The site on this target, a nuclear transport factor 2 family protein from Mycobacterium sp., is chemically mixed. Acidic and basic side chains lie among prolines, glycines and aromatic rings, on a surface made mostly of helices and loops. A binder has to cover the nonpolar parts without leaving a buried charge short of a partner.

Target sequence: MTDLAGSMGKLLAMWMDRDPQSRRSSIETYLAPDVEFRSPFGQARGYDELEKYSDFLQGKYPGTGFFVDGPVQVIGDYVRLPFVLKEHDGSTVATGQDFLRLAADGRAELMYAFFDE

The starting binder, an antibody Fv: VH: DVQLQESGPSLVKPSQTLSLTCSVTGDLSSVHLVSWIRKFPGNRLEYMGYVRIEGGTKYNPSLKSRISITRDTSKNQYYLDLNSVTTEDTATYYCANSDLDYWGQGTLVTVSA VL: DIVLTQSPATLSVTPGNSVSLSCRASQSIGVSLHWYQQKSHESPRLLIKYSYVLESGIPSRFRGRGRGTRFRLSINSVETEDFGMYFCQQDYIFPYTFGGGTKLEIK

Predicted structure:
């Protein structure tokens, strides 16, 4: 596997990926088939529901992307992933952190997103 | 389903402010922002800008000094103000949701002395 | 601003025949290109999102393809309800822009 920060960056990038085929490929690469995802805006279980949540985010925040925003911290199988949501011009829309649990194959099986106020 | 409907005057004099209202009904949980688009004579479409439900706006730079998009979430209404209009602002004006998959019926505004 | 150039400006076709409409972007926009139909006295109707994804309720005779700067909309076996204007639109970079349109008319 590549560097963890690089992998987490690619995971975050799937949310706003405008190409549905590329997005599905990224989802399958970085998340387990039975992944549980939760955020303040909703929840998703498995790939089909993750795609629907991504569609929701893209409608809510057009022209934006998620990026790693600081050190990625690891304790055992758990990852704390700081993120920033930016517009194309670089201005910040939101910040937060993801909490992940990784399966043995390195794909995320649990992902909770916490947005800063 | 989301329904949008434009309302306002059909005739505005040059140098005045064009003011339109977009009323939104239906599944409001799917509406995150409202866009304004206009269609000129000759079939040219221009994306004018949007307002998010939270109040943030983004305006086409070609209009930035003249345009204001606001909203009243308690009424589910979204407002377009275009200042200092000229005959070149004659167009059919539409409001639409964020994905541009639901559009109002459009309202023709003529700018004429 | 990203310029979308649609060609041809007008396309005359006999119902039952197939057509292809072109949209060219002045710079790469990935797949952030969407197609709309507008009939006289109606609002634009979204046909295809992200270059190739058919919108729910749109007949399968409509098909989109392309990536980067070159995009096409195909209509297999044109029906009488298909006549009207067709616009491409990009939302890759703000301000979002539309093409100049292709008028599909009966031959």
């Amino acid at each position: 596997m590549t560097d963890l920060a690089g992998s987490m960056g690619k995971l975050l990038a799937m949310w706003m990926d405008r190409d549905p085929q590329s997005r599905r490929s990224s989802i399958e690469t970085y998340l387990a088939p039975d992944v549980e995802f939760r955020s303040p805006f909703g929840q998703a279980r498995g790939y089909d529901e993750l795609e629907k949540y991504s569609d929701f985010l893209q409608g809510k925040y057009p022209g934006t992307g998620f990026f790693v925003d600081g050190p990625v911290q690891v304790i055992g199988d758990y990852v704390r992933l700081p993120f920033v949501l930016k517009e194309h011009d670089g201005s910040t829309v939101a910040t937060g952190q993801d909490f992940l649990r990784l399966a043995a194959d390195g794909r995320a099986e649990l992902m909770y997103a916490f947005f800063d106020e | 389903d989301v329904q949008l409907q434009e309302s306002g005057p059909s005739l505005v004099k040059p140098s005045q402010t064009l003011s339109l209202t977009c009323s939104v009904t239906g599944d409001l949980s799917s509406v995150h922002l409202v866009s304004w688009i206009r269609k000129f004579p000759g079939n040219r479409l221009e994306y004018m800008g949007y307002v998010r439900i939270e109040g943030g706006t983004k305006y086409n730079p070609s209009l930035k000094s003249r345009i204001s998009i606001t909203r009243d979430t308690s009424k589910n209404q979204y407002y377009l103000d275009l200042n200092s209009v000229t005959t070149e602002d004659t167009a059919t004006y539409y409001c639409a949701n964020s994905d541009l998959d639901y559009w109002g019926q459009g309202t023709l505004v003529t700018v004429s002395a | 601003d990203i310029v979308l150039t649609q060609s041809p400006a007008t396309l005359s076709v006999t119902p039952g025949n197939s057509v292809s409409l072109s949209c060219r972007a002045s710079q790469s926009i990935g797949v952030s290109l969407h197609w709309y139909q507008q009939k006289s006295h109606e609002s634009p109707r979204l046909l295809i999102k992200y270059s190739y994804v058919l919108e729910s309720g749109i007949p399968s005779r409509f098909r989109g393809r392309g990536r980067g700067t070159r995009f096409r909309l195909s209509i297999n076996s044109v029906e009488t309800e298909d006549f009207g204007m067709y616009f491409c639109q990009q939302d890759y970079i703000f301000p979002y822009t539309f093409g100049g349109g292709t008028k599909l008319e009966i031959k």

HC and LC mark the binder's heavy and light chains, each numbered sequentially rather than by an antibody scheme, and residues without either label belong to the target. All structures and binding outcomes here are computed predictions, not measurements. Each step modifies the parent sequence, meaning the best design up to that point, and is compared with it.

The first replacement is HC H32G, in CDR-H1. The starting design cannot be placed reliably on the target, so HC His32 has no known contacts. The variant is predicted to bind worse and is dropped. Its placement is also uncertain, which leaves the loss unexplained.

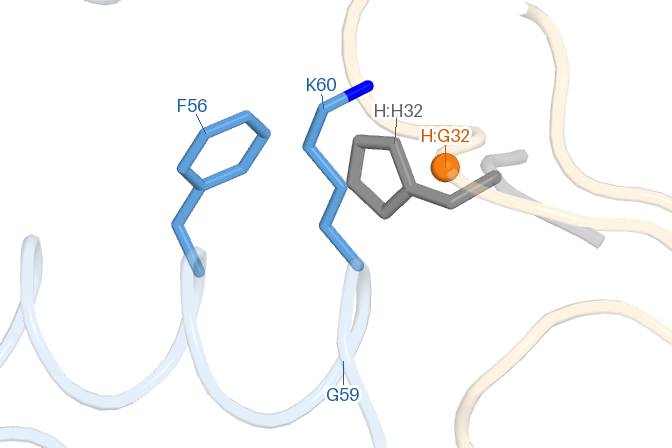
HC H32G near Phe56, Gly59 and Lys60, with the old side chain in gray, the new one in orange and target residues in blue. In every panel, a dashed line is a polar contact in that particular model; the text goes by what most predictions agree on, which may be fewer bonds.

LC Y96F removes a hydroxyl from a CDR-L3 tyrosine whose contacts are likewise unknown. Benchmarked against the parent sequence, the variant ranks far higher for predicted binding and replaces it. The complex now has a defined arrangement, with LC Phe96 resting against Pro62. A nonpolar ring suits proline, and the hydroxyl may have been crowded or buried without a partner.

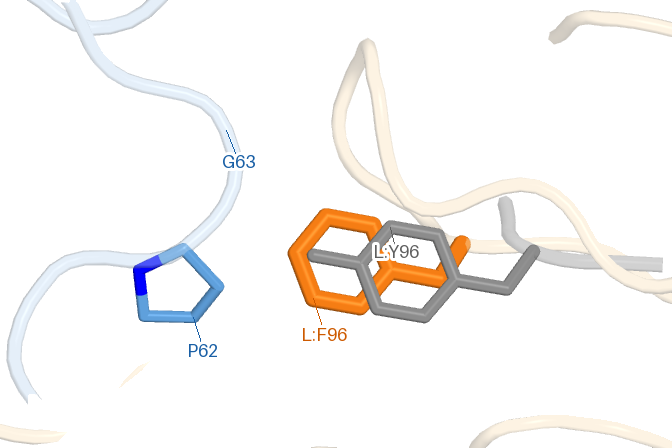
LC Y96F beside Pro62 and Gly63.

HC K58T and LC S32A come together. HC Lys58, in CDR-H2, lies against Glu87 and forms salt bridges with it and Asp89, while LC Ser32, in CDR-L1, grazes Arg18. Predicted binding is far weaker, and the pair is discarded. The model no longer settles on a placement. Losing the lysine's charge pairing is a plausible cause, but neither replacement is tested alone.

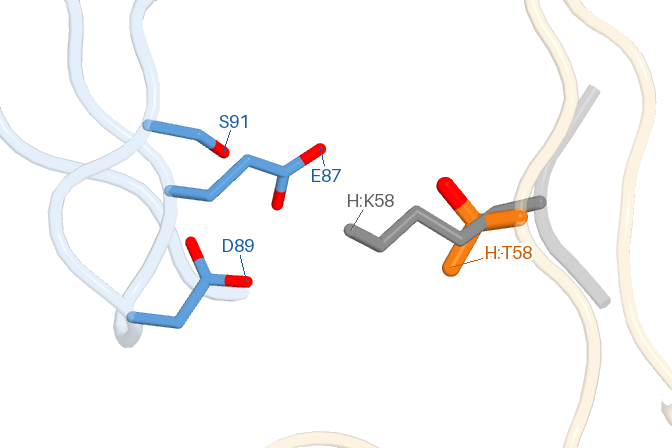
HC K58T with Glu87, Asp89 and Ser91.

LC V31D puts an acid in CDR-L1, where the valine sits against Arg18 and Asp19. For predicted binding, it is strongly detrimental. The aspartate makes no lasting contact, and three neighboring interactions disappear: the LC Tyr50 hydrogen bond to Gln58, the LC Tyr52 contact with Pro20, and the LC Arg67 salt bridge with Asp19. Repulsion from Asp19 and the loss of nonpolar contact probably outweigh any attraction to Arg18.

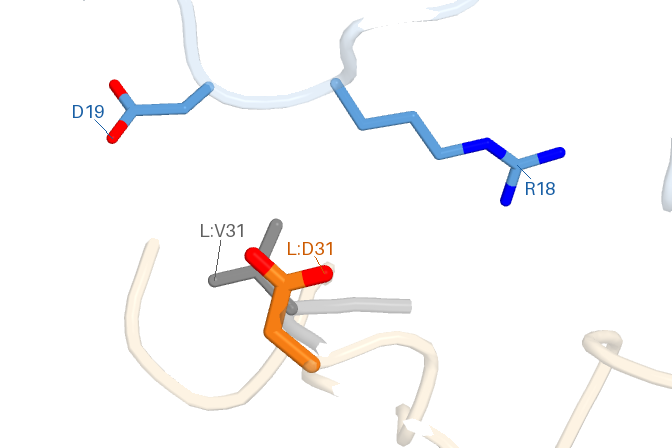
LC V31D with Arg18 and Asp19.

HC S98R enlarges a CDR-H3 residue that lies against Gly59. The modelled hold on the target loosens sharply, and no dependable arrangement remains. Glycine lets a binder come close to the backbone, so there may be no room for arginine, whose charge could also be unwelcome near Lys60.

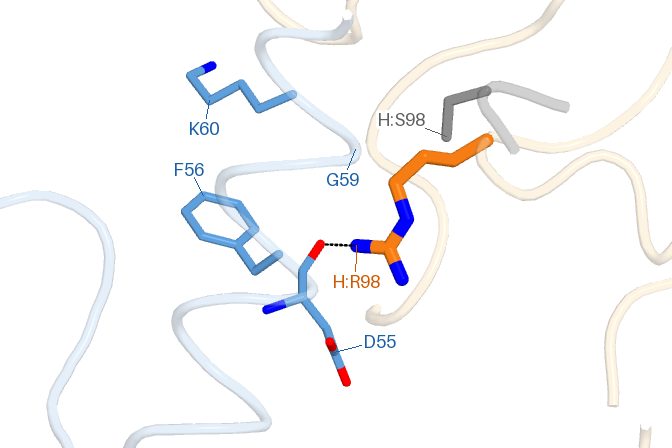
HC S98R among Asp55, Phe56, Gly59 and Lys60.

HC E54L exchanges the CDR-H2 glutamate that pairs with Lys60 for a hydrophobic side chain. The predicted effect is very unfavorable, so the parent sequence stands. The variant cannot be positioned with confidence. Leucine offers the lysine no countercharge, which suggests that this salt bridge helps anchor the heavy chain.

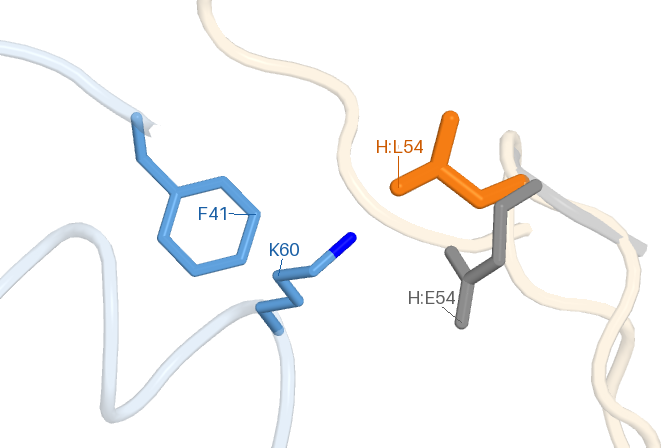
HC E54L, overlaid on the earlier design's pose, with Phe41 and Lys60.

The next step combines HC D99N, in CDR-H3, with LC S32D. HC Asp99 only brushes Gly59, as LC Ser32 does Arg18. The variant is expected to bind better, and both replacements are kept. HC Asn99 stays in light contact with Gly59, while LC Asp32 forms a salt bridge with Arg18. Meanwhile, LC Asp91 loses its own bridge to Arg18, and LC Tyr50 its hydrogen bond to Gln58. The new charge pair may help, but it is partly an exchange of partners, and the credit cannot be divided between the replacements.

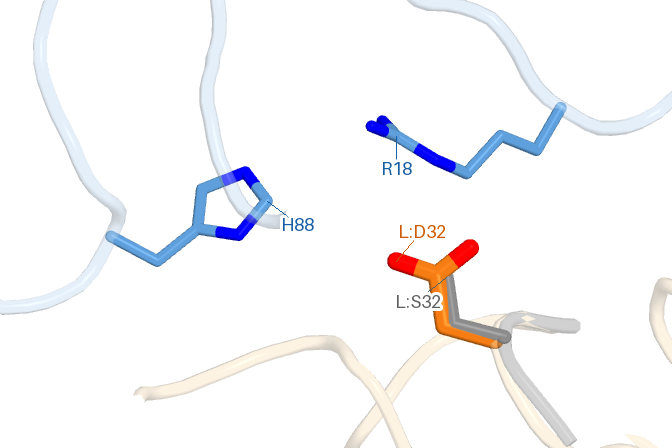
LC S32D with Arg18 and His88.

HC S98T adds a methyl group to the serine facing Gly59. The variant ranks above the parent sequence in predicted binding and takes its place. Threonine retains the Gly59 contact, although HC His32 loses its contact with that residue. Taken with the arginine result, this suggests a snug space that accepts a little neutral bulk but not a long, charged side chain.

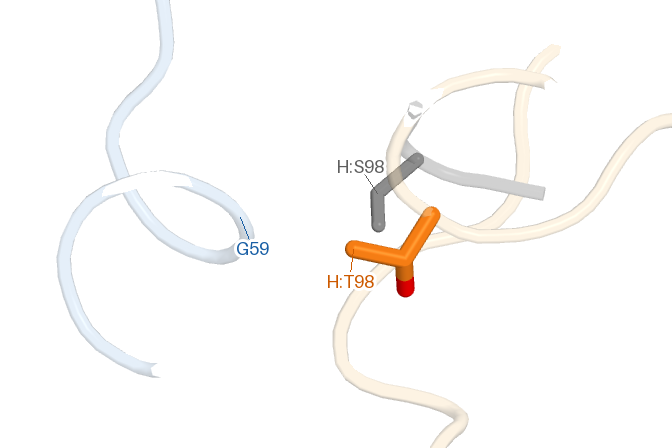
HC S98T next to Gly59.

LC F96Y restores the hydroxyl on the ring that meets Pro62. Computed binding is far weaker, and the phenylalanine stays. The arrangement of the complex becomes uncertain again. The same preference thus appears in two sequence backgrounds, supporting the idea that this spot has no place for the hydroxyl.

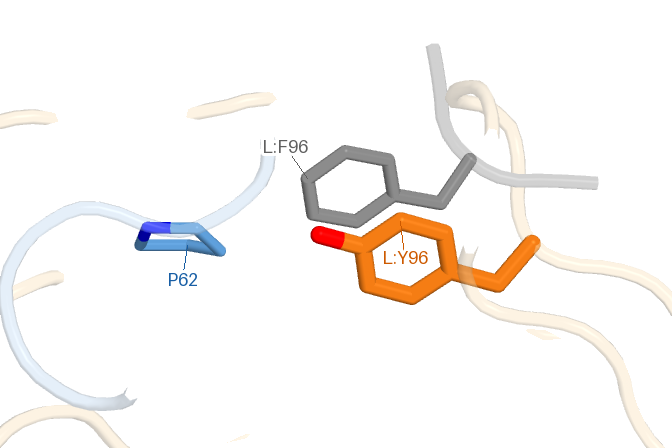
LC F96Y next to Pro62.

LC G30D replaces a CDR-L1 glycine that has no consistent contact with the target. In the prediction it is beneficial, and it joins the parent sequence. The aspartate makes no consistent contact either, so direct interactions do not explain the gain. A stiffer loop or a longer-range electrostatic effect is possible.

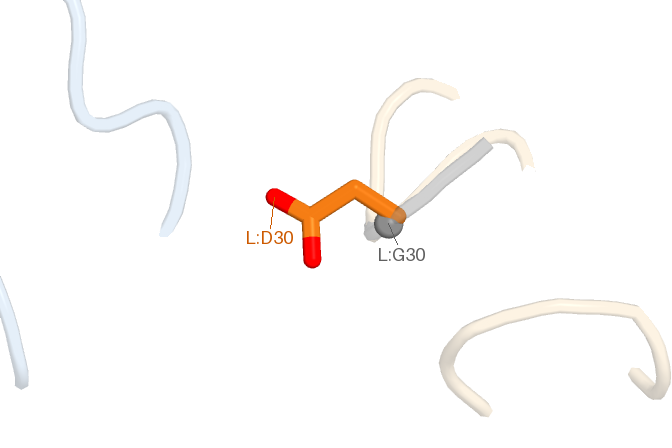
LC G30D, with no target residue close enough to be drawn.

LC Y50N shrinks a CDR-L2 side chain that leans on Arg18. The predicted hold is about unchanged, and the tyrosine is retained. Asparagine still touches Arg18 and adds a hydrogen bond to it. LC Asp32 and LC Asp91 both gain salt bridges with Arg18, the former having lapsed in the parent sequence, while LC Tyr52 loses contact with Gln21. The added polar interactions may simply offset the lost aromatic surface.

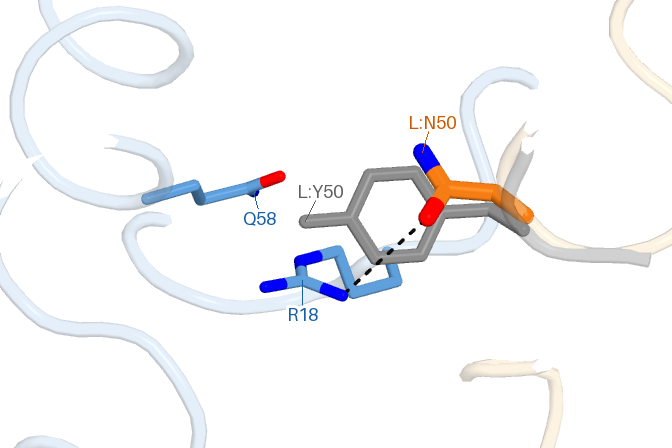
LC Y50N with Arg18 and Gln58.

HC L33V shortens the CDR-H1 leucine that rests on Pro62. The modelled effect is unfavorable, and leucine stays. Valine contacts Lys60 instead, and HC Tyr50 comes into contact with Pro62. The shorter side chain seems unable to reach the proline, and the tyrosine apparently does not make up for it.

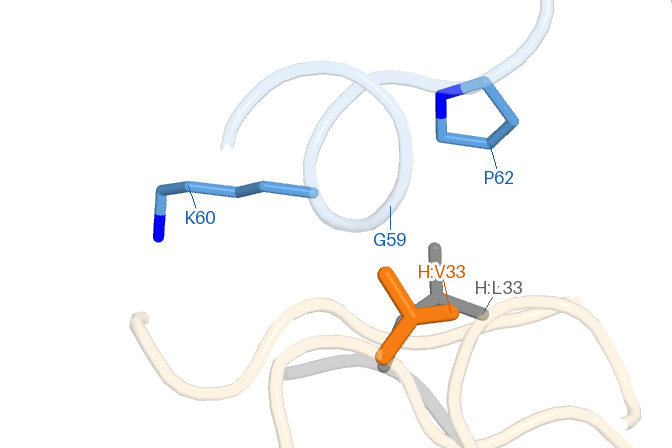
HC L33V with Gly59, Lys60 and Pro62.

HC L33F is paired with LC V31A, altering the leucine on Pro62 and the valine on Arg18 and Asp19. This variant is predicted to bind worse and is set aside. Phenylalanine keeps the Pro62 contact, but alanine only skims Arg18. HC Glu54 loses its bridge to Lys60, and HC Arg52 sits near that like charge. HC Lys58 no longer rests against Glu87, nor HC Thr98 against Gly59. On the light chain, LC Asp32 gains a bridge to Arg18 and LC Tyr50 a hydrogen bond to the Gln58 backbone. The larger ring may displace the heavy chain, or the alanine may cover too little, and this step cannot distinguish the two.

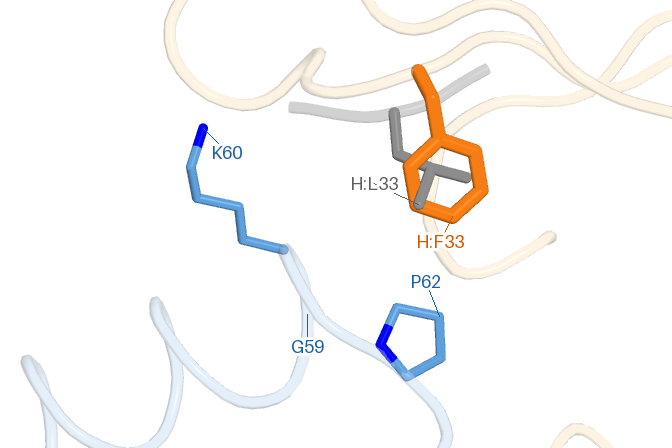
HC L33F with Gly59, Lys60 and Pro62.

HC L33V returns alongside HC N99H. In the parent sequence, the leucine covers Pro62 and the asparagine lightly touches Gln58 and Gly59. The variant ranks lower for predicted binding and is not adopted. Valine again contacts Lys60 in place of Pro62, while histidine makes the same faint contacts as asparagine. Since valine alone is already detrimental, it could account for the loss, and histidine brings no evident rescue.

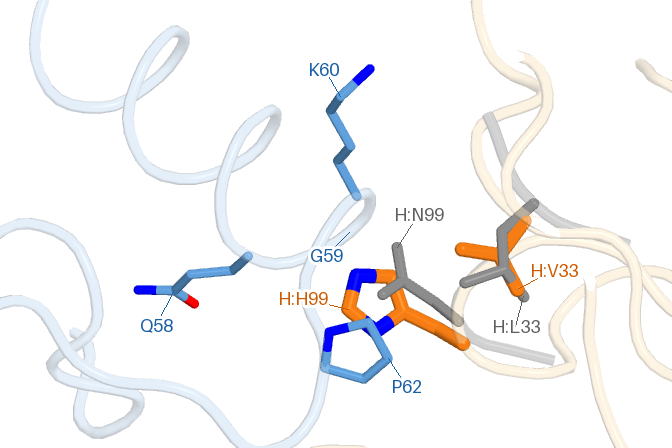
HC L33V and HC N99H with Gln58, Gly59, Lys60 and Pro62.

LC I93L moves the branch point of a CDR-L3 side chain that lies against His88. Predicted binding is roughly equivalent, so isoleucine remains. Leucine touches Asp89 as well as His88, but a nonpolar contact with a carboxylate probably adds little.

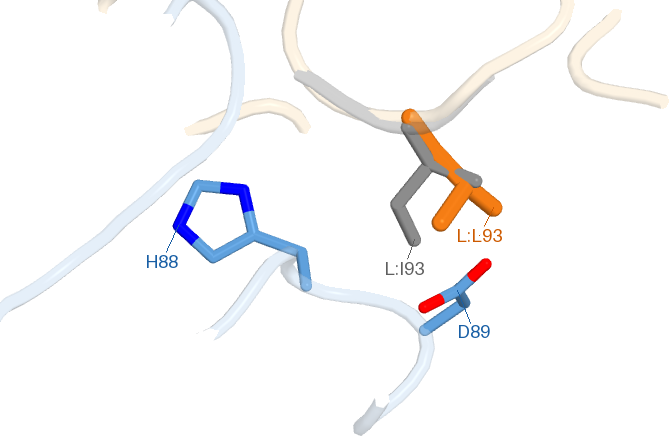
LC I93L with His88 and Asp89.

The best design carries HC S98T and D99N with LC G30D, S32D and Y96F. It is predicted to bind far better than the start, and its interface is modelled with confidence.

Final sequence: VH: DVQLQESGPSLVKPSQTLSLTCSVTGDLSSVHLVSWIRKFPGNRLEYMGYVRIEGGTKYNPSLKSRISITRDTSKNQYYLDLNSVTTEDTATYYCANTNLDYWGQGTLVTVSA VL: DIVLTQSPATLSVTPGNSVSLSCRASQSIDVDLHWYQQKSHESPRLLIKYSYVLESGIPSRFRGRGRGTRFRLSINSVETEDFGMYFCQQDYIFPFTFGGGTKLEIK

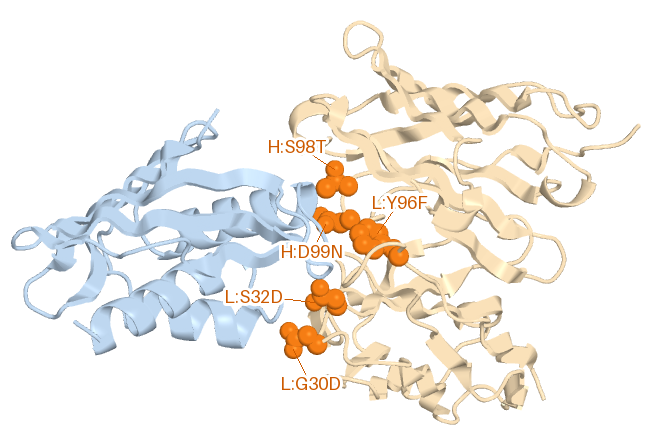
The whole final complex, with the target in pale blue, the binder in pale orange and side chains that differ from the start as orange spheres.

The predictions favor nonpolar cover for Pro62, supplied by LC Phe96 and HC Leu33, and a compact neutral residue against Gly59, where HC Thr98 does best among those tried. HC His32, lying against Phe56 and Lys60, is preferred to glycine. Complementary charges surround this center: HC Glu54 pairs with Lys60, HC Lys58 with Glu87 and Asp89, and LC Arg67 with Asp19. Of these, only the glutamate is tested alone.

On the light chain, the models favor LC Val31 against Arg18 and Asp19, with LC Tyr52 covering Asp19, Pro20 and Gln21. LC Asp30 helps without a steady contact. LC Asp32 is worth carrying with HC Asn99, although its bridge to Arg18 is absent from the final model. There is latitude at LC 50, which accepts tyrosine or asparagine beside Arg18, and at LC 93, which accepts isoleucine or leucine on His88. The predictions argue against tyrosine at LC 96, a shorter side chain at HC 33, arginine at HC 98, an acid at LC 31, and removing the charge that faces Lys60.